Q: What is the target, and where does the binder sit?

A: It is a DUF2093 domain-containing protein from Bartonella. The site combines a helical surface bearing leucines and tyrosines with neighbouring, largely polar loops.

Q: The binder is a 73-residue minibinder, and these are the sequences.

Target: MFSSDEREAIIHYSSGGYKIVKYGTYTLCAVSGQKIPIDDLKYWNHKRQEAYACCEFSYQRELECNSYLRQLLNTQK

Starting design: MSKSASEKKVKKLIEVLKVFLEQHTENGEKWKKLLEKAKTIEEAEKVLDEIAKNLSESYGEVLMFMYKKVLKQ

Folding the sequences together gives this model.
């Protein structure tokens, strides 16, 4: 609406990369909801088909989705 | 520095790496066997480096981030 050149891409992720299924200029971070320009897209999880704005958000999402990993890191205080 | 504290960090690192391998590789059994043999942080880091080389850059960076969180770099 306001962004004349911005539209959300539809992306298919694999373990080694991604491909654009539907043209767009950005995707959304699954953790923060912020726009990730396709040229800056570096972090994703192919099993969940999710993208992340930075490495820390990717790490946070791993903890959110894995209770055993949370237990290991949370009970080690 | 206590030897027990260092051993606890190595054990924790190994368990985190095993969990990551199960979720992000289809056949991580050889890596798990190598990790189980590691007794020092240096030995575990050698295995970590080999694992990271066999992952995409994305997954390798996440793995290194987890490692840093365990060691509180």
């Amino acid at each position: 609406m306001f962004s004349s050149d911005e539209r959300e891409a539809i992306i298919h992720y694999s373990s080694g990369g991604y491909k654009i299924v539907k043209y767009g200029t950005y995707t959304l971070c699954a953790v923060s909801g912020q726009k990730i320009p396709i040229d800056d897209l570096k972090y994703w999880n192919h099993k969940r088909q999710e993208a992340y704005a930075c490495c820390e958000f990717s790490y946070q999402r791993e903890l959110e989705c894995n209770s055993y990993l949370r237990q290991l890191l949370n009970t080690q205080k | 520095m206590s030897k027990s504290a260092s051993e606890k960090k190595v054990k924790k690192l190994i368990e985190v790496l095993k969990v990551f391998l199960e979720q992000h590789t289809e056949n991580g059994e050889k890596w798990k066997k190598l990790l189980e043999k590691a007794k020092t942080i240096e030995e575990a880091e050698k295995v970590l480096d080999e694992i990271a080389k066999n992952l995409s850059e994305s997954y390798g960076e996440v793995l290194m981030f987890m490692y840093k969180k365990v060691l509180k770099q």

How do they meet?

A: Mainly through the binder's first and fourth helices. All structures and outcomes here are computed predictions about the interface, not measurements. Each design is compared with the baseline, the best one so far.

Q: Suppose F65M is present. Does the binder become poorer?

A: No, it is predicted to be better, and F65M is kept. Like the phenylalanine, Met65 in the fourth helix rests against target Cys55, Glu56 and Tyr59. Binder Met66 now reaches target Leu69 and Leu73, so a flexible side chain may help its neighbour settle.

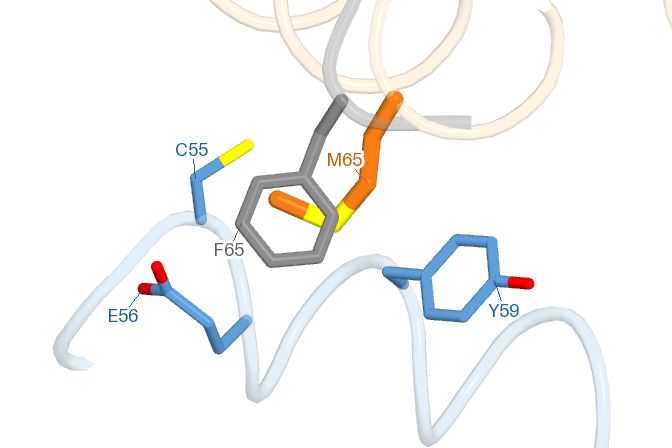
F65M beside target Cys55, Glu56 and Tyr59, with the old side chain gray, the new one orange and target residues blue. Dashes in these pictures mark polar contacts in a single prediction; the description keeps to bonds found in a majority of the models.

Q: I'm tempted to drop M66F. Would I miss a better binder?

A: No, drop it; predicted binding declines. Phe66 meets the same target residues as methionine, Tyr59, Glu62, Leu69 and Leu73, so the contacts don't explain the decline.

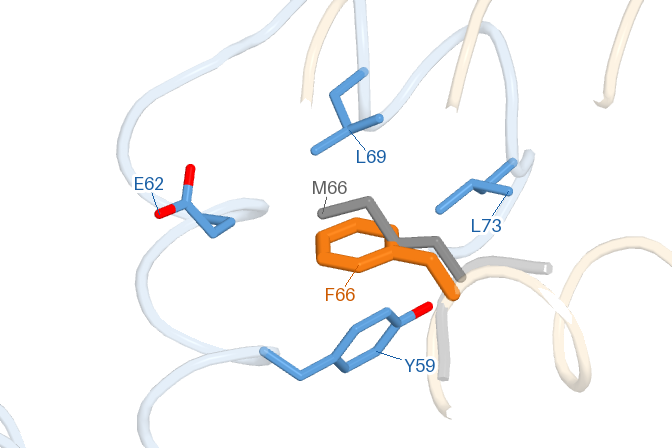
M66F with target Tyr59, Glu62, Leu69 and Leu73.

Q: Tighter or looser binding after E15K?

A: Neither, really, in the prediction, so the baseline stands. This first-helix position loses its hydrogen bond to target Tyr68 but still lies against target Leu72, suggesting that the bond is dispensable.

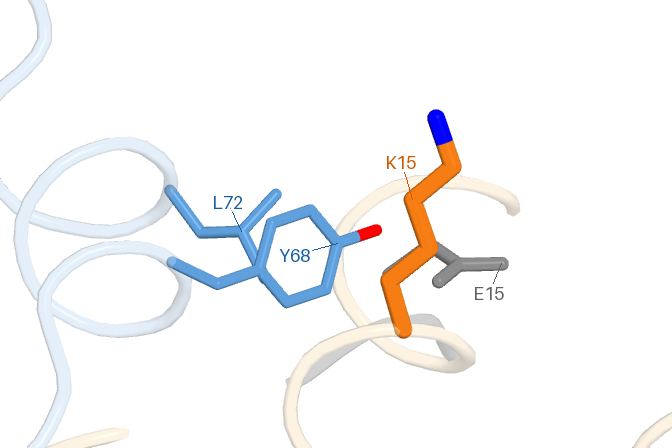
E15K near target Tyr68 and Leu72.

Q: Does S58G give the target a stronger partner than the baseline?

A: Yes, a stronger predicted partner, and it carries forward. Glycine gives up the serine's hydrogen bond to the target Lys42 backbone. However, binder Glu57 gains a salt bridge with that lysine, and binder Ser56 meets target Trp44. Removing a side chain may let this end of the fourth helix sit better.

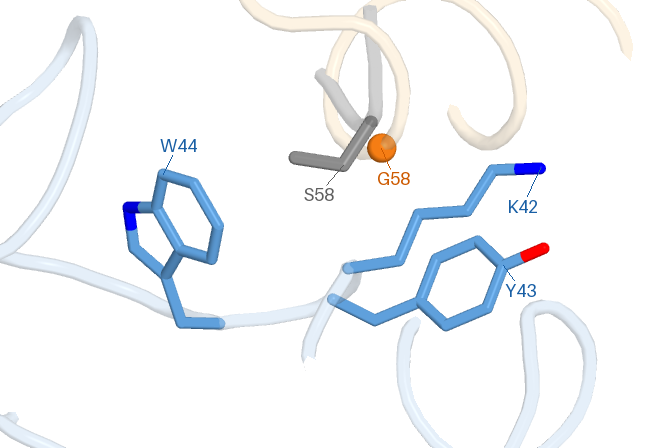
S58G beside target Lys42, Tyr43 and Trp44.

Q: Suppose Q23G is added. Is the binder poorer?

A: Yes, far poorer by prediction. Binder Gln23, in the first helix, hydrogen-bonds through its backbone to target Lys47, and glycine loses that bond. Its flexibility may unsettle the local backbone.

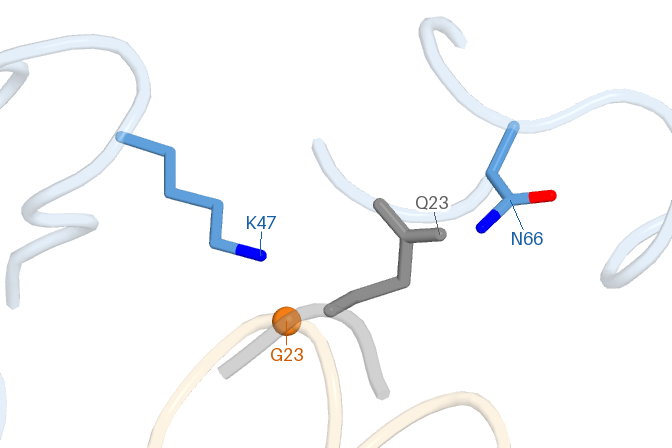
Q23G with target Lys47 and Asn66.

Q: Would dropping K12F mean missing a better binder?

A: No, modelled binding declines. Binder Lys12 only grazes target Leu72, whereas phenylalanine lies against Leu72, Leu73 and Gln76. Meanwhile binder Met66 loses target Glu62 and Leu73, so the first helix may gain packing at the fourth's expense.

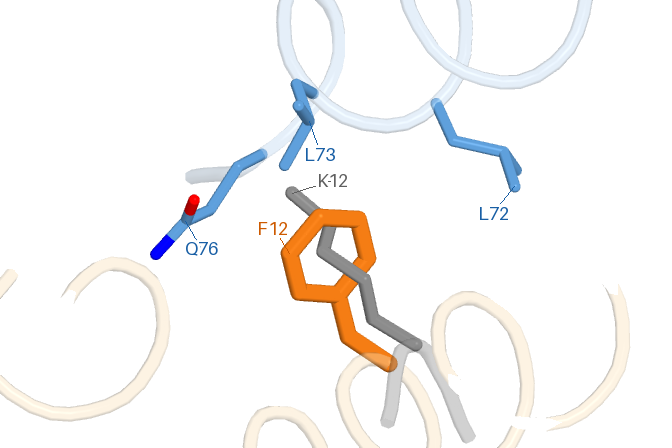
K12F near target Leu72, Leu73 and Gln76.

Q: Tighter or looser after Q23G/Y59S?

A: Looser, as predicted. Binder Tyr59 fits against target Ser15, Asn45 and His46 and hydrogen-bonds to that histidine; the small serine keeps none of this. New bonds from the binder's Gly23 backbone to target His46 apparently don't compensate, though the blame can't be apportioned.

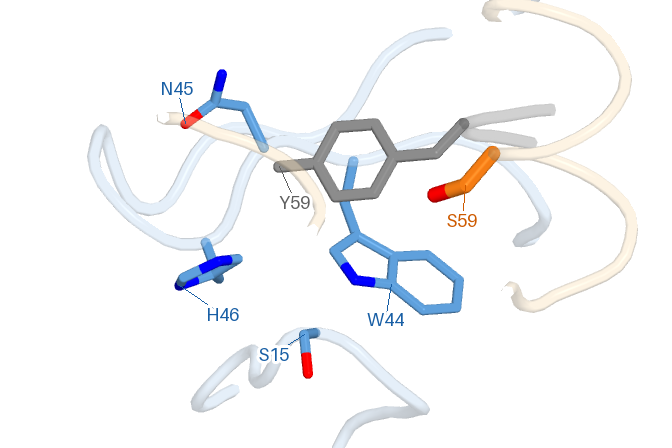
Y59S with target Ser15, Trp44, Asn45 and His46.

Q: Does V16D/V62F make a stronger partner?

A: No, a far weaker one is predicted, with no reliable placement on the target. In the baseline, binder Val16 touches target Leu72 and Leu73, and binder Val62 touches target Cys55. A charge among leucines, an oversized ring, or both could be responsible.

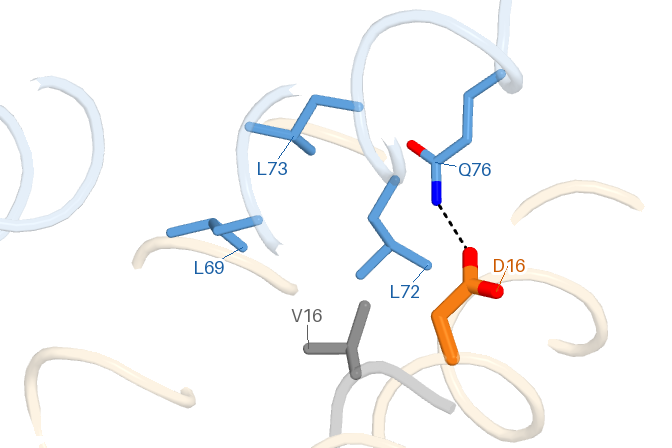
V16D beside target Leu69, Leu72, Leu73 and Gln76.

Q: Suppose the design carries E22W/S56R. Is it poorer?

A: Yes, much poorer in the model. Binder Trp22 loses the backbone hydrogen bond to target Lys47, and Arg56, in a binder loop, keeps target Gly16 but loses Trp44. Binder Tyr59 also sheds contacts, so either bulky newcomer may disturb the fit against the target's loops.

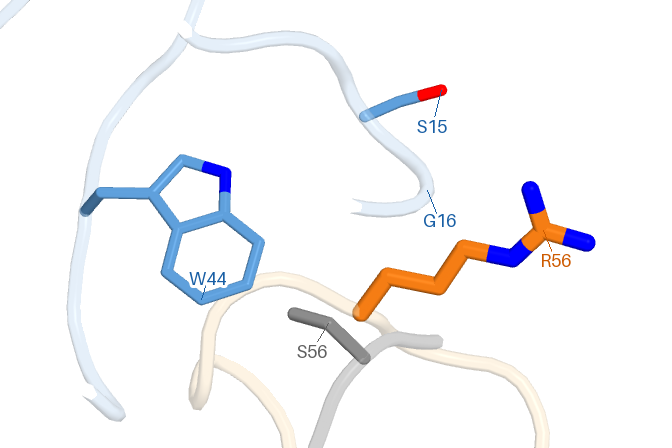
S56R near target Ser15, Gly16 and Trp44.

Q: If I drop Y59F, do I miss a better binder?

A: No, predicted binding falls sharply. Without the hydroxyl, binder residue 59 loses its hydrogen bonds to target His46 and has no lasting contact at all. The hydroxyl probably holds the ring in place.

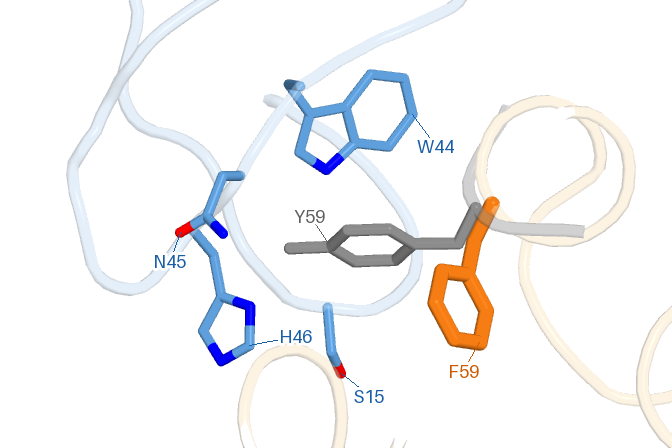
Y59F with target Ser15, Trp44, Asn45 and His46.

Q: Tighter or looser with V16L/H24Q?

A: Far looser, by prediction. Although larger than valine, binder Leu16 merely brushes the target's leucines, and binder Gln24 loses the histidine's hydrogen bond and packing with target Glu62. Either substitution could unseat the first helix.

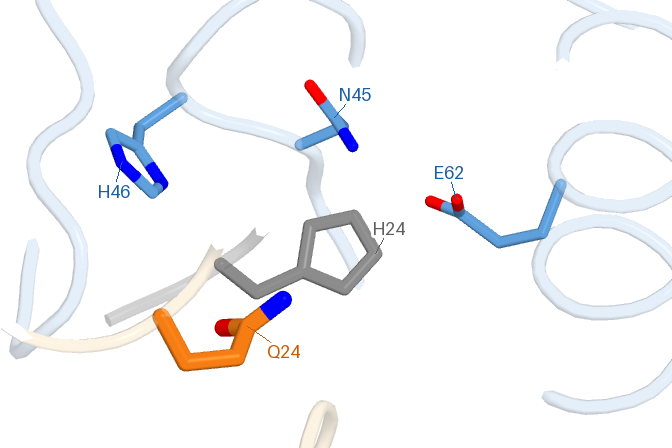
H24Q beside target Asn45, His46 and Glu62.

Q: Does E26D/S56T give the target a stronger partner?

A: Yes, a stronger one in the model, and both loop substitutions join the baseline. Binder Glu26 hardly engages target Ser15 and His46, while the shorter aspartate hydrogen-bonds to them. Binder Thr56 retains the serine's contacts with target Gly16 and Trp44. The new bonds are a plausible cause, but neither substitution appears alone.

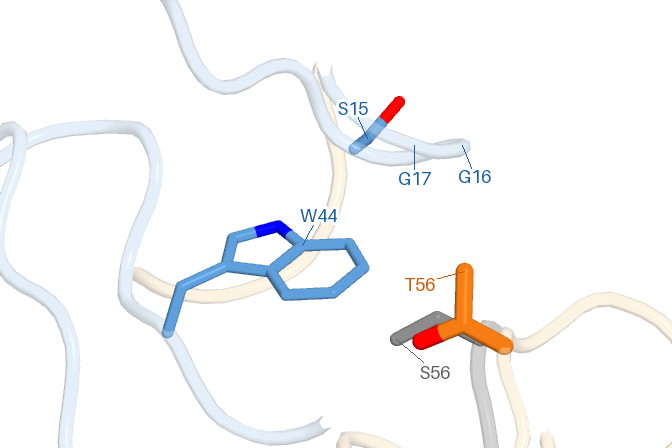
S56T with target Ser15, Gly16, Gly17 and Trp44.

Q: Suppose T56W follows. Is the binder poorer?

A: No, it is predicted to be about as good, and binder Thr56 stays. Tryptophan keeps target Gly16 and Trp44 and adds a hydrogen bond to the target Lys42 backbone, without evident benefit.

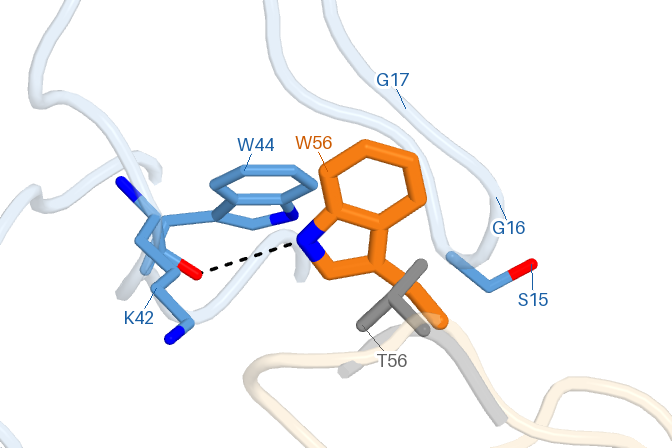
T56W near target Gly16, Lys42 and Trp44.

Q: I'm tempted to drop M66F/K72S. Would I miss a better binder?

A: Yes, keep it; predicted binding improves, making this the baseline. Binder Met66 has by now lost target Leu69 and Leu73, and Phe66 recovers them while retaining Tyr59 and Glu62. Binder position 72 makes no lasting contact with either side chain. Since M66F alone hurts an earlier baseline, the gain may reflect the changed surroundings, K72S, or both.

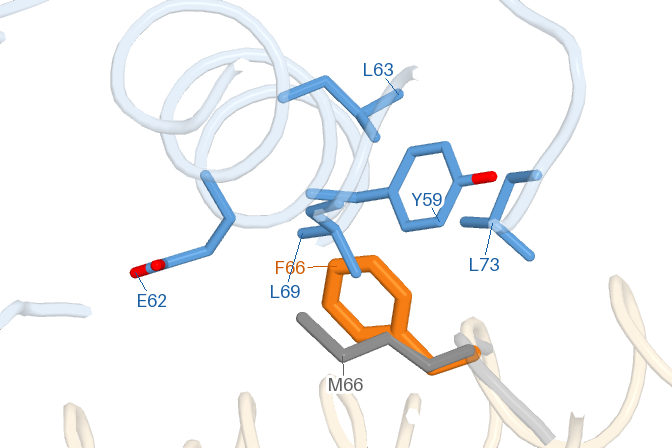
M66F among target Tyr59, Glu62, Leu63, Leu69 and Leu73.

Q: Tighter or looser after E57Y?

A: Much looser in the prediction. The tyrosine lies against target Tyr18, Lys42 and Trp44, but the salt bridge to Lys42 disappears, as does binder Thr56's packing. Charge pairing seems to matter more here than added surface.

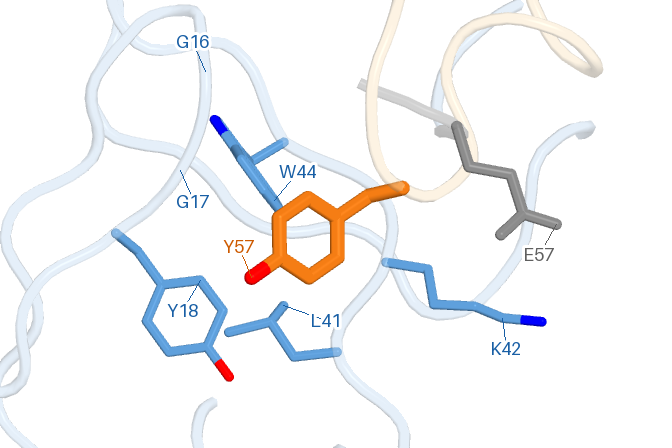
E57Y beside target Tyr18, Lys42 and Trp44.

Q: Does H24A/F66R make a stronger partner?

A: No, a far weaker one by computation, with no trustworthy bound arrangement. Alanine removes the side chain that bonds to target Glu62, and arginine puts a charge where phenylalanine meets target Leu69 and Leu73. Either could be costly.

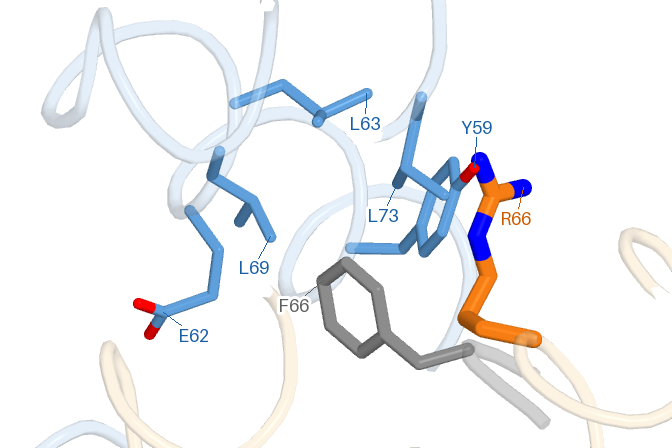
F66R laid onto the earlier design's pose, with target Tyr59, Glu62, Leu69 and Leu73.

Q: Suppose F66I is present. Is the binder poorer?

A: Yes, far poorer as modelled. Isoleucine touches only target Tyr59, losing Glu62, Leu69 and Leu73, and binder Gln23 loses hydrogen bonds to target Asn45 and Arg48. Position 66 appears to need reach as well as hydrophobicity.

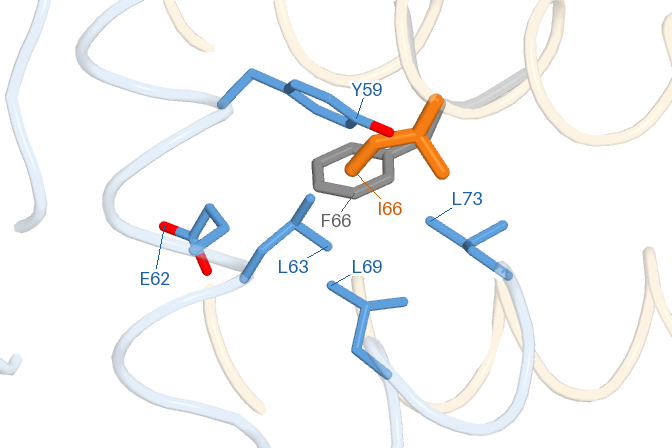
F66I with target Tyr59, Glu62, Leu69 and Leu73.

Q: On this baseline, would dropping Y59F mean missing a better binder?

A: No, expected binding declines. The phenylalanine keeps target Trp44 but loses Ser15, Asn45 and the hydrogen bonds to His46, again pointing to the hydroxyl.

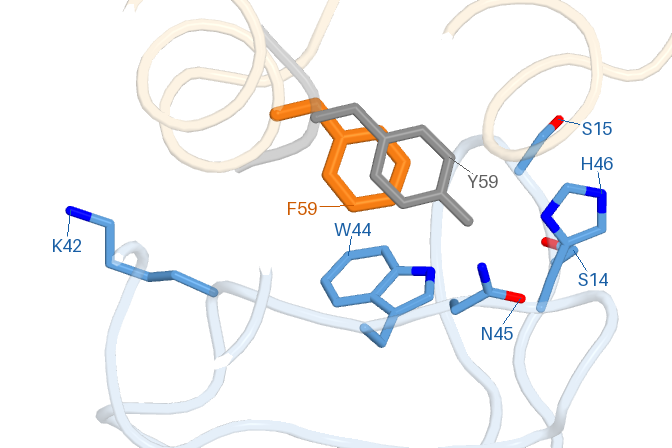
Y59F near target Ser15, Trp44, Asn45 and His46.

Q: Tighter or looser after E15Y?

A: Far looser, the prediction says. The ring rests against target Tyr68 and Leu72 without the glutamate's hydrogen bond, while binder Val16 loses target Leu72 and binder Val19 loses target Tyr68. Lysine loses that bond harmlessly, so the likelier cause is the ring displacing the valines.

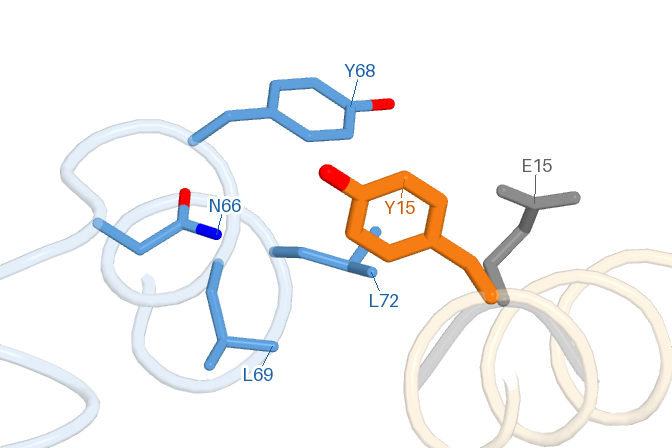
E15Y beside target Asn66, Tyr68, Leu69 and Leu72.

Q: Which design is best overall?

A: The one carrying E26D/S56T/S58G/F65M/M66F/K72S. It is predicted to bind far better than the start, with a confidently modelled interface.

Final design: MSKSASEKKVKKLIEVLKVFLEQHTDNGEKWKKLLEKAKTIEEAEKVLDEIAKNLTEGYGEVLMMFYKKVLSQ

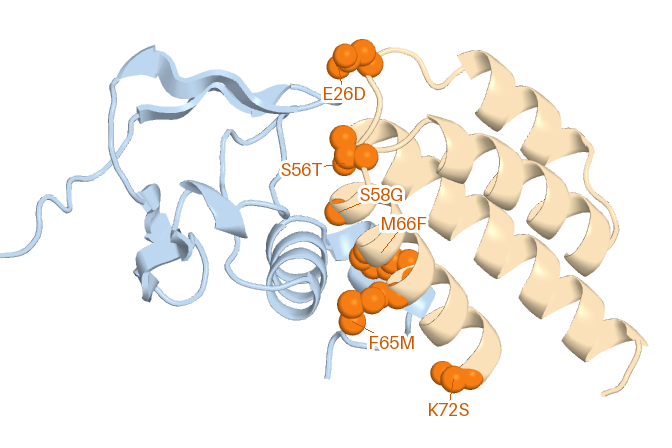
The whole final complex, with the target pale blue, the binder pale orange and side chains that differ from the start as orange spheres.

Q: What does this target want from a binder?

A: Against the target's helices, the predictions favor well-fitted hydrophobic side chains: binder Val16 and Val19 on the leucine-rich patch, a flexible Met65, and a residue at 66 that reaches target Leu69 and Leu73, here phenylalanine alongside binder Ser72. Binder His24 adds a hydrogen bond to target Glu62.

Against the target's loops, they favor specific polar partners: binder Tyr59 with its hydroxyl for target His46, an acidic Glu57 for target Lys42, and possibly Asp26 for target Ser15 and His46. Glycine suits binder position 58, while 23 does better as glutamine.

They disfavor aromatic rings at binder positions 12, 15 and 57, a short branched side chain at 66, and probably charges at 16 or 66. New contacts seem to help little when they displace existing ones.